Mutating a nanobody against an archaeal PRC-barrel protein

The target is a PRC-barrel domain-containing protein from Archaea: MRAELTSLFGLNIYTNNGVYVGKLQDLVIDVEEQKVTGLAVSDINRELFDISSRGIIIPYRWVITAADIIIIRDVIQRYKKRKED

The starting nanobody, numbered sequentially along its chain: EVQLVESGGGLVQPGGSLTLSCAASGFTVSDYYNAWYRQAPGKKRELVAGIEKSGSIFYMDSVKGRFTISRDNAKNSVYLQMNSLRAEDTAVYYCAALPGSPPEPFDYWGQGTLVTVSS

Modelled complex:
């Protein structure tokens, strides 16, 4: 799968449940493997995330589609459950 | 005045077909990622199909080969052709227009149209 990395910056991110997540700020890459491994997300939806940082890192393997919009699997429960524990 | 309105839902027997329509007013539907979502009773809303501004199409595995999304820019409308319907397709179906990029990340959602698949 090939995509121009710069075409993804600034795209809105939604879950596959239609819930807004945030905006793509940057990509995390593994330089040795030359692979995108994560999405650095800003403007995060504070209704879903109760964390102290201004952003989150989402593993790239959660992405379902990434062209005109980014849609990820609904894994937000992991962040909420981890915090409550 | 800005709205999405779904229509075409109803009661159908297993194996039957329905066409859902989504008419947009107050904005141009093709400027957005257009998607159909559904929510069955007691379940989370789930993505069914989507169509990008470019016209590229995505289907979730559960509906591939049975459902077809399309968009008619002249009518400012999005459609979902549903074939080979099963009981598990029973849900309220929602049309959505999701913004791909800022500065205006307003999304639009319709009110939903009920599809019931039952003998």
């Amino acid at each position: 799968m090939r995509a121009e990395l710069t075409s993804l910056f600034g795209l809105n991110i939604y879950t596959n449940n239609g819930v807004y997540v945030g905006k793509l700020q940057d990509l995390v890459i593994d330089v040795e493997e030359q692979k995108v491994t994560g999405l650095a997300v800003s403007d995060i939806n504070r209704e879903l995330f109760d964390i102290s940082s201004r952003g989150i890192i989402i593993p790239y393997r959660w992405v379902i589609t990434a062209a005109d919009i980014i849609i990820i699997r609904d894994v937000i429960q992991r962040y909420k459950k981890r915090k409550e524990d | 005045e800005v709205q999405l309105v779904e229509s075409g839902g109803g009661l159908v027997q297993p194996g039957g077909s329905l066409t859902l329509s989504c008419a947009a007013s107050g904005f141009t539907v093709s400027d957005y990622y257009n998607a159909w979502y559904r929510q069955a009773p007691g379940k989370k809303r789930e993505l069914v199909a989507g169509i990008e501004k470019s016209g590229s199409i995505f289907y979730m595995d559960s509906v591939k080969g049975r459902f077809t999304i399309s968009r008619d820019n002249a009518k400012n409308s999005v459609y979902l052709q549903m074939n080979s319907l099963r009981a598990e397709d029973t849900a309220v179906y929602y049309c959505a227009a999701l913004p791909g990029s800022p500065p205006e990340p307003f999304d639009y959602w319709g009110q939903g149209t009920l599809v019931t698949v039952s003998s």

All structures and outcomes here are computed predictions, untested by experiment.

Problem: In the binder's CDR2 loop, E52 lies against the like-charged target D68, to which K53 makes a backbone hydrogen bond. What follows from E to K at position 52 and K to G at 53?

Solution: The variant ranks worse than its parent, the starting design, and cannot be placed reliably on the target. Offering an opposite charge is apparently not enough.

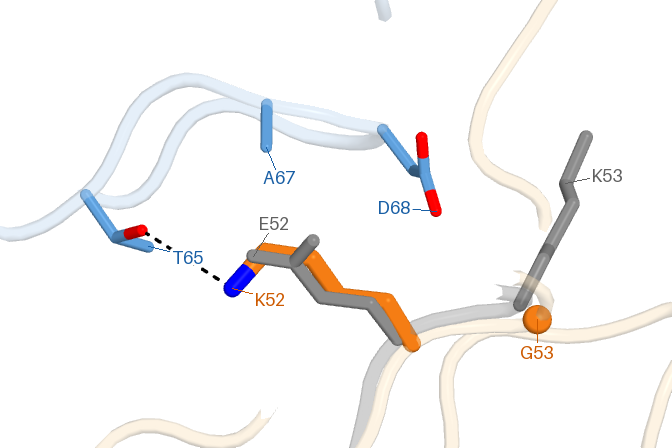
E to K at 52 and K to G at 53 near target T65, A67 and D68, with old side chains gray, new ones orange and target residues blue. Here and below, any dashes link polar atoms that lie close in one sampled model; the text follows the consensus of the predictions, so the two can differ.

Problem: Binder F58 touches target I64, P102 touches target K23, and D107 hydrogen-bonds to target Y14. How do F to L at position 58, P to L at 102 and D to F at 107 fare?

Solution: Predicted binding is weaker, and the pose is uncertain. Phenylalanine cannot make aspartate's hydrogen bond, one possible cost among several.

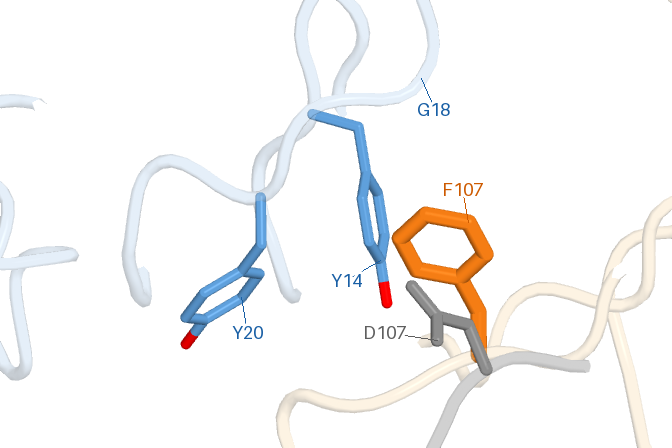
D to F at 107 near target Y14, G18 and Y20.

Problem: Binder K53 contacts target D68, L98 rests on target Y14 and I69, and G100 pairs backbones with target N12. What about K to R at position 53, L to S at 98 and G to L at 100?

Solution: Predicted affinity decreases, leaving no dependable contacts to inspect. Serine may be too small and polar to replace L98.

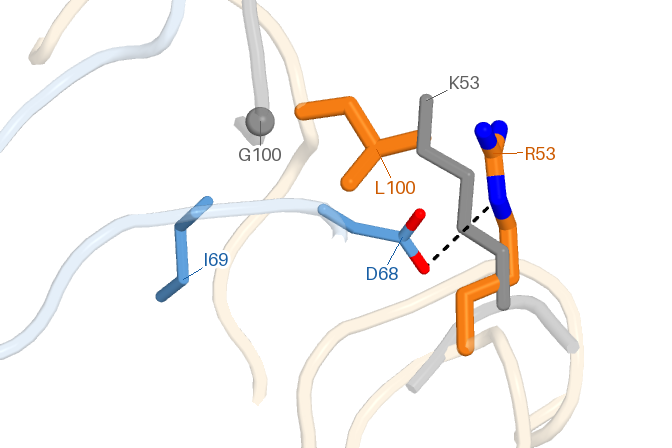
G to L at 100 and K to R at 53 near target D68 and I69.

Problem: In CDR3, S101 grazes target G10, L11 and N12, P103 has no lasting contact, and D107 bonds to target Y14. What comes of S to T at position 101, P to S at 103 and D to N at 107?

Solution: The ranking is about the same, so the parent stays. The T101 backbone bonds to target N12, and N107 keeps the bond to Y14, which seems not to need a charge.

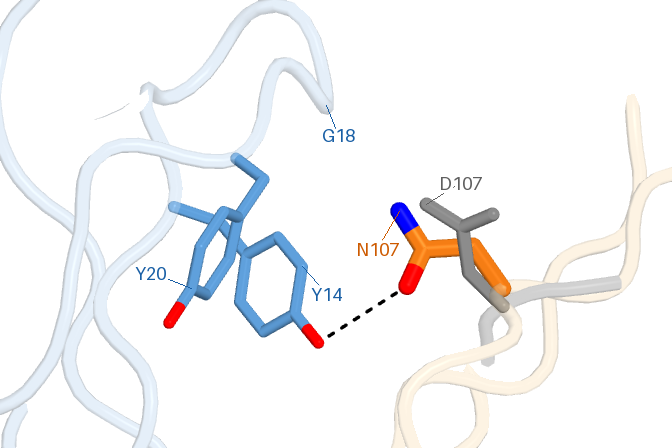
D to N at 107 near target Y14, G18 and Y20.

Problem: Binder L98 touches target Y14 and I69, while target N12 bonds to the P99 backbone and brushes S101. How do L to W at position 98, P to A at 99 and S to Y at 101 compare?

Solution: They are predicted to weaken binding, and no trustworthy pose emerges. Two large aromatics may crowd the loop.

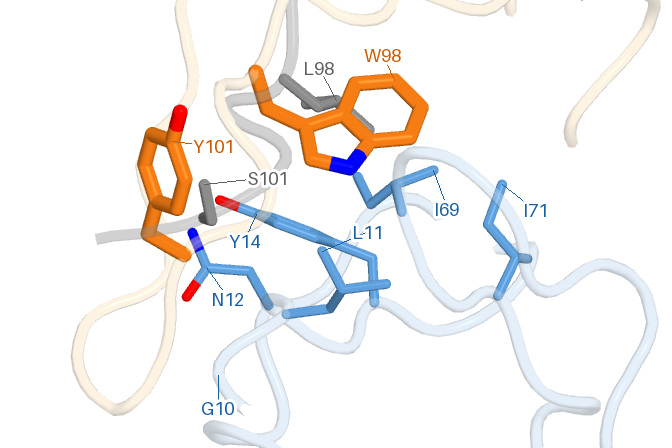
L to W at 98 and S to Y at 101, overlaid on the parent's pose, near target L11, N12, Y14 and I69.

Problem: Through their backbones, binder K53 and S54 bond to target D68, and G100 to target N12. What happens with K to R at position 53, S to G at 54 and G to Q at 100?

Solution: This trial ranks worse. Its placement is too uncertain for contacts to explain why.

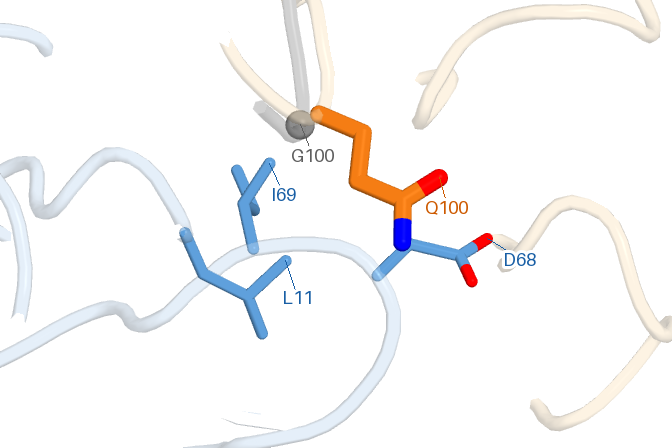
G to Q at 100 near target L11, D68 and I69.

Problem: Binder Y33, in CDR1, touches target I69, while G100 and P102 meet target N12 and K23 respectively. What about Y to F at position 33, G to T at 100 and P to G at 102?

Solution: The modelled interface improves, and this becomes the parent. F33 still touches I69, and T100 keeps the backbone bond while reaching target D68, so a compact side chain may fill spare room. Binder P105 gains target Y20, although D107 loses its bond to target Y14.

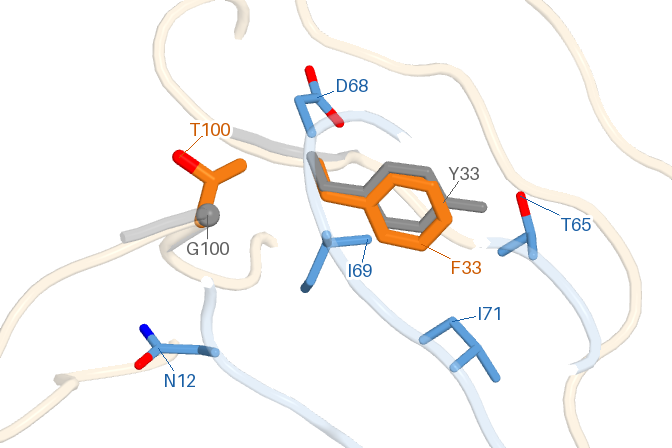
G to T at 100 and Y to F at 33 near target N12, D68 and I69.

Problem: Binder T100 contacts target N12 and D68, and D107 now only skims target Y14 and G18. What do T to L at position 100 and D to F at 107 do?

Solution: Predicted binding is weaker, with no reliable pose. Both mutations appeared in earlier losing combinations, and either could be too bulky.

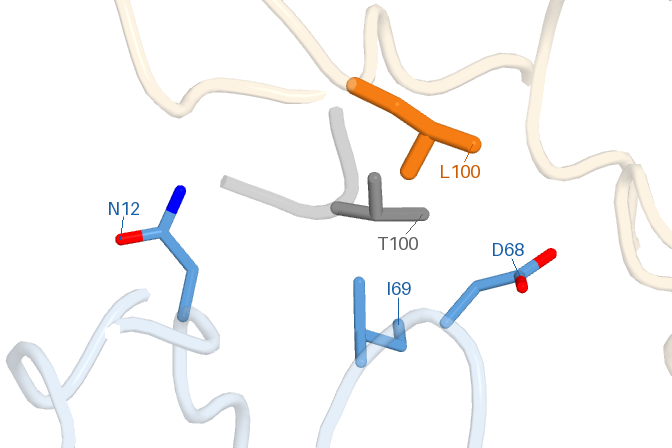
T to L at 100 near target N12, D68 and I69.

Problem: Binder E52 adjoins target D68, G102 grazes target G10, N12 and K23, and P105 touches target Y20. How do E to R at position 52, G to R at 102 and P to E at 105 fare?

Solution: Predicted affinity hardly changes, and the parent stays. R52 hydrogen-bonds to target T65 and the A67 backbone, but E105 lets go of Y20. Gain and loss may cancel.

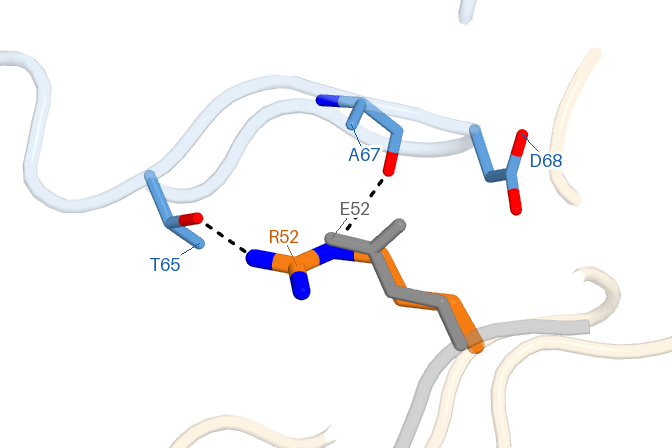
E to R at 52 near target T65, A67 and D68.

Problem: The binder's P99 backbone bonds to target N12, and P105 rests on target Y20. What follows from P to S at position 99 and P to Q at 105?

Solution: The variant ranks about level and is not kept. S99 bonds to target N12 and Y14, and Q105 retains Y20. Losing two stiff prolines may offset the added hydrogen bonds.

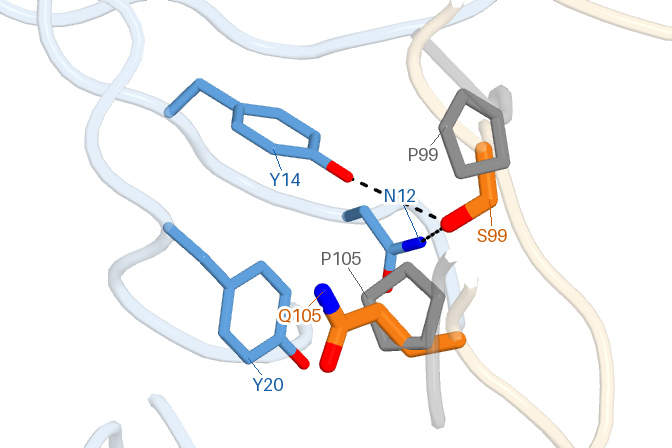
P to S at 99 and P to Q at 105 near target N12, Y14 and Y20.

Problem: Binder K53 contacts target D68, and S101 brushes target G10 and N12. What about K to Y at position 53 and S to Y at 101?

Solution: The pair ranks worse and cannot be positioned with confidence. Both variants carrying Y101 have lost, hinting that a ring fits poorly there.

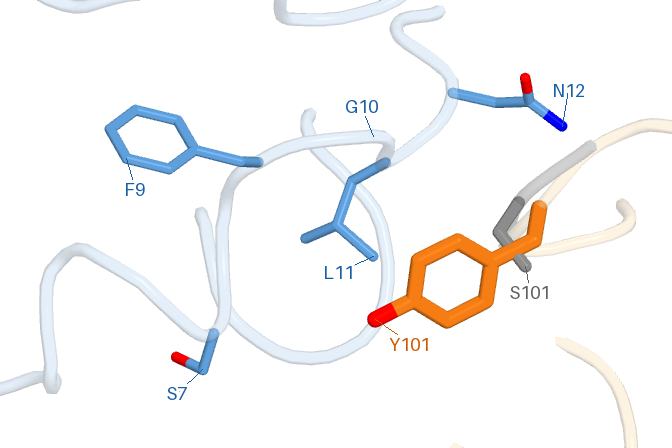
S to Y at 101 near target G10, L11 and N12.

Problem: Binder F33 touches target I69, P99 bonds to target N12, and D107 skims target Y14. What comes of F to Y at position 33, P to D at 99 and D to N at 107?

Solution: Predicted binding is stronger, and all three carry forward. Y33 touches target I69 and I71, the D99 backbone bonds to N12 and Y14, and N107 restores a bond to Y14. The binder's S101 backbone also bonds to target K23. A better hold on Y14 plausibly contributes.

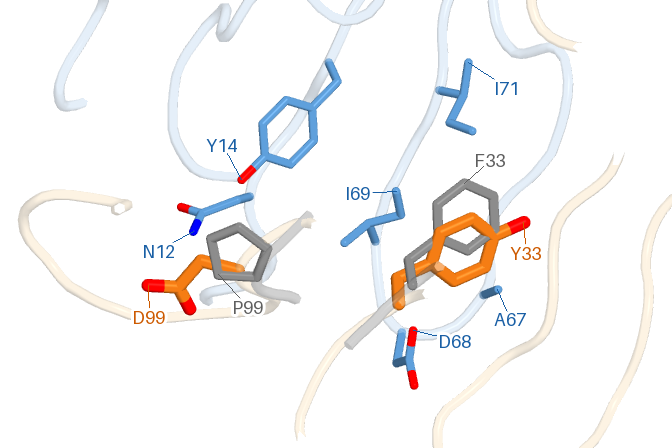
F to Y at 33 and P to D at 99 near target N12, Y14, I69 and I71.

Problem: Binder E52 bonds to the backbone of target D68 despite their like charges, and K53 also contacts D68. How do E to A at position 52 and K to R at 53 compare?

Solution: Predicted affinity increases, giving a new parent. A52 makes little contact, while R53 keeps lysine's contacts. Relief of repulsion or arginine's broad positive group could be responsible.

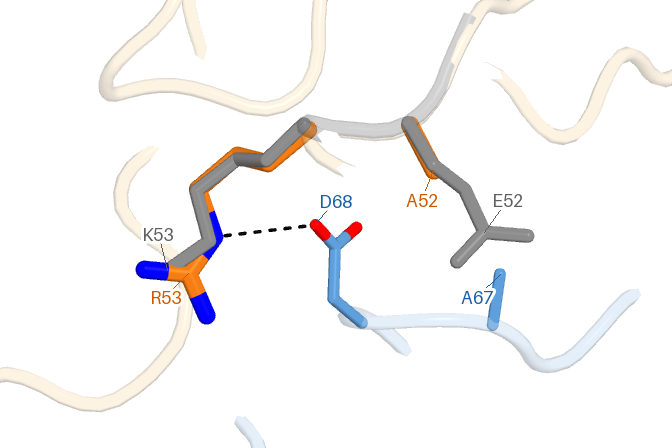
E to A at 52 and K to R at 53 near target A67 and D68.

Problem: Binder F58 covers target I64 and T65, T100 touches target D68 and I69, and S101 bonds to target K23. What happens with F to Y at position 58, T to G at 100 and S to N at 101?

Solution: The modelled interface deteriorates. Y58 preserves the ring's contacts, but G100 keeps only its backbone bond to target N12, and N101 trades K23 for target L11. The CDR3 losses seem the likelier cause.

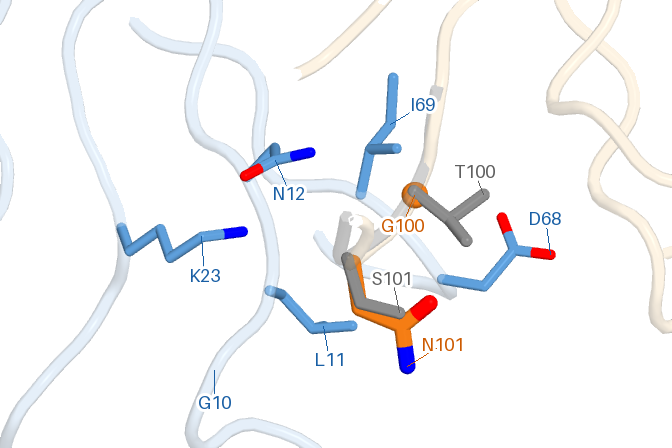
T to G at 100 and S to N at 101 near target L11, N12, K23, D68 and I69.

Problem: Binder A52 grazes target A67 and D68, P103 grazes target K23, and E104 has no stable partner. What about A to E at position 52, P to S at 103 and E to P at 104?

Solution: This ranks better and becomes the parent. E52 regains its bond to the D68 backbone, and S103 bonds to target D43, though G102 loses a bond to K23. P104 makes no lasting contact but may stiffen the loop.

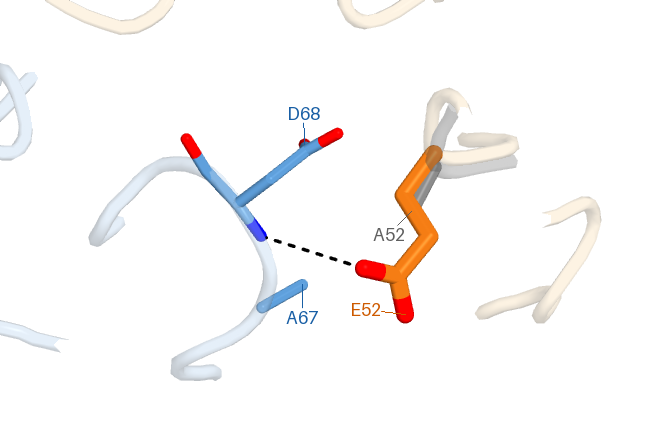
A to E at 52 near target A67 and D68.

Problem: Binder E52 lies against target A67 and D68, and the S101 backbone bonds to target K23. What do E to A at position 52 and S to T at 101 do?

Solution: Predicted binding is essentially unchanged, and the parent stays. T101 keeps the bond, while A52 gives up most contact. Glutamate's contacts and repulsion may roughly balance, suggesting that the gains accompanying earlier swaps at 52 came from the other mutations.

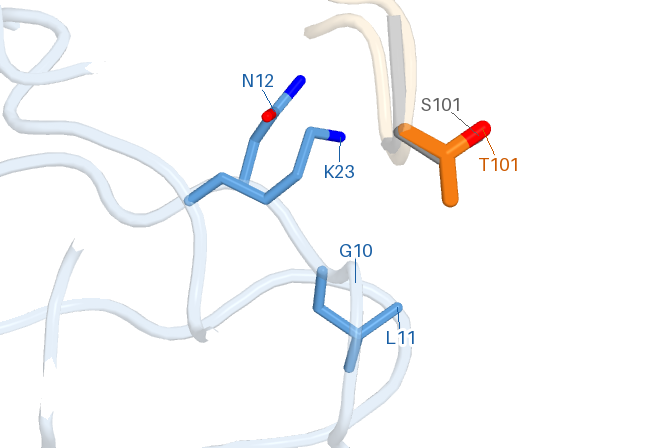
S to T at 101 near target G10, L11, N12 and K23.

Problem: Binder E52 bonds to target D68, F58 covers target I64 and T65, and D99 bonds to target N12 and Y14. How do E to F at position 52, F to L at 58 and D to S at 99 fare?

Solution: They are predicted to weaken binding. S99 keeps the backbone bonds, but F52 cannot hydrogen-bond and L58 loses I64. Binder L47 and L98 also lose target I71 and I69 respectively, so poorer hydrophobic packing is a likely cause.

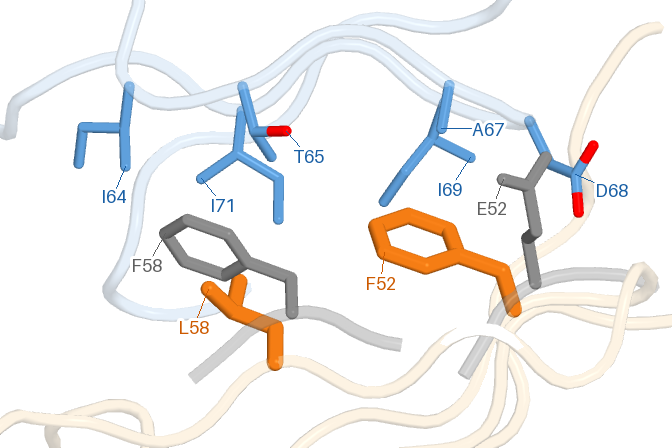
E to F at 52 and F to L at 58 near target I64, T65, A67 and D68.

Problem: Binder F58 touches target I64 and T65, T100 touches target D68 and I69, and S101 bonds to target K23. What follows from F to V at position 58, T to S at 100 and S to E at 101?

Solution: Predicted affinity decreases. E101 keeps its bond and reaches target L11, but V58 scarcely meets T65, and S100 exchanges packing for a bond to the D68 backbone. The smaller side chains probably bury less surface.

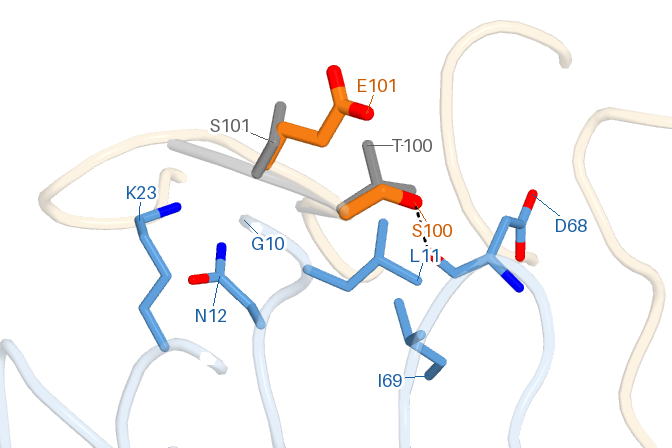
T to S at 100 and S to E at 101 near target L11, K23, D68 and I69.

Problem: Binder Y33 touches target I69 and I71, T100 touches target D68 and I69, and N107 bonds to target Y14. What about Y to W at position 33, T to S at 100 and N to P at 107?

Solution: The variant ranks far worse. W33 keeps both isoleucines, but S100 again trades packing for a bond, and P107 touches Y14 without bonding. Binder E52 and S103 lose their bonds to target D68 and D43, so proline may be distorting CDR3, or tryptophan shifting the fit.

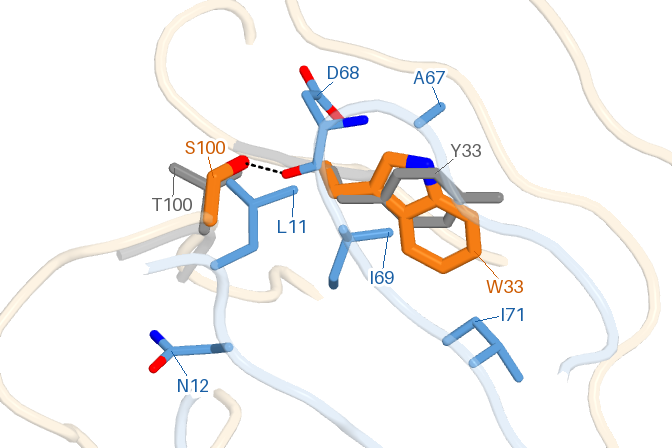
T to S at 100 and Y to W at 33 near target N12, D68, I69 and I71.

The best design is the last parent, which ranks far better than the start and differs from it by R53, D99, T100, G102, S103, P104 and N107: EVQLVESGGGLVQPGGSLTLSCAASGFTVSDYYNAWYRQAPGKKRELVAGIERSGSIFYMDSVKGRFTISRDNAKNSVYLQMNSLRAEDTAVYYCAALDTSGSPPFNYWGQGTLVTVSS

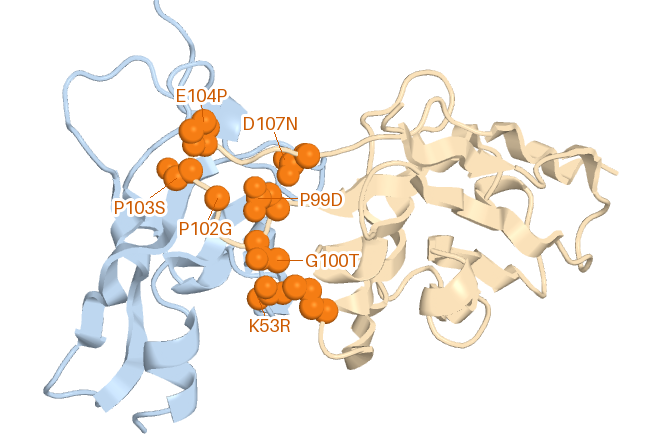
The final complex, with the target pale blue, the binder pale orange and side chains that differ from the start as orange spheres.

The predictions favor a binder that covers target I64, I69 and I71 with aromatic rings at positions 33 and 58 and leucines at 47 and 98. They favor CDR3 backbone bonds to target N12, Y14 and K23, with a compact threonine at 100 adding packing, and small polar side chains at 103 and 107 bonding to target D43 and Y14. Target D68 suits arginine at 53, which forms a salt bridge in the final model, while 52 accepts glutamate or alanine. The binder's framework also contributes, though it was never varied: Y37, R45, L47 and W109 meet target N16 to G18, and K44 pairs with target D74.

The predictions disfavor combinations with long side chains at 100, tyrosine at 101, smaller aliphatic residues at 58, or a side chain at 107 that cannot hydrogen-bond. Because every trial changes several residues, each preference remains an inference.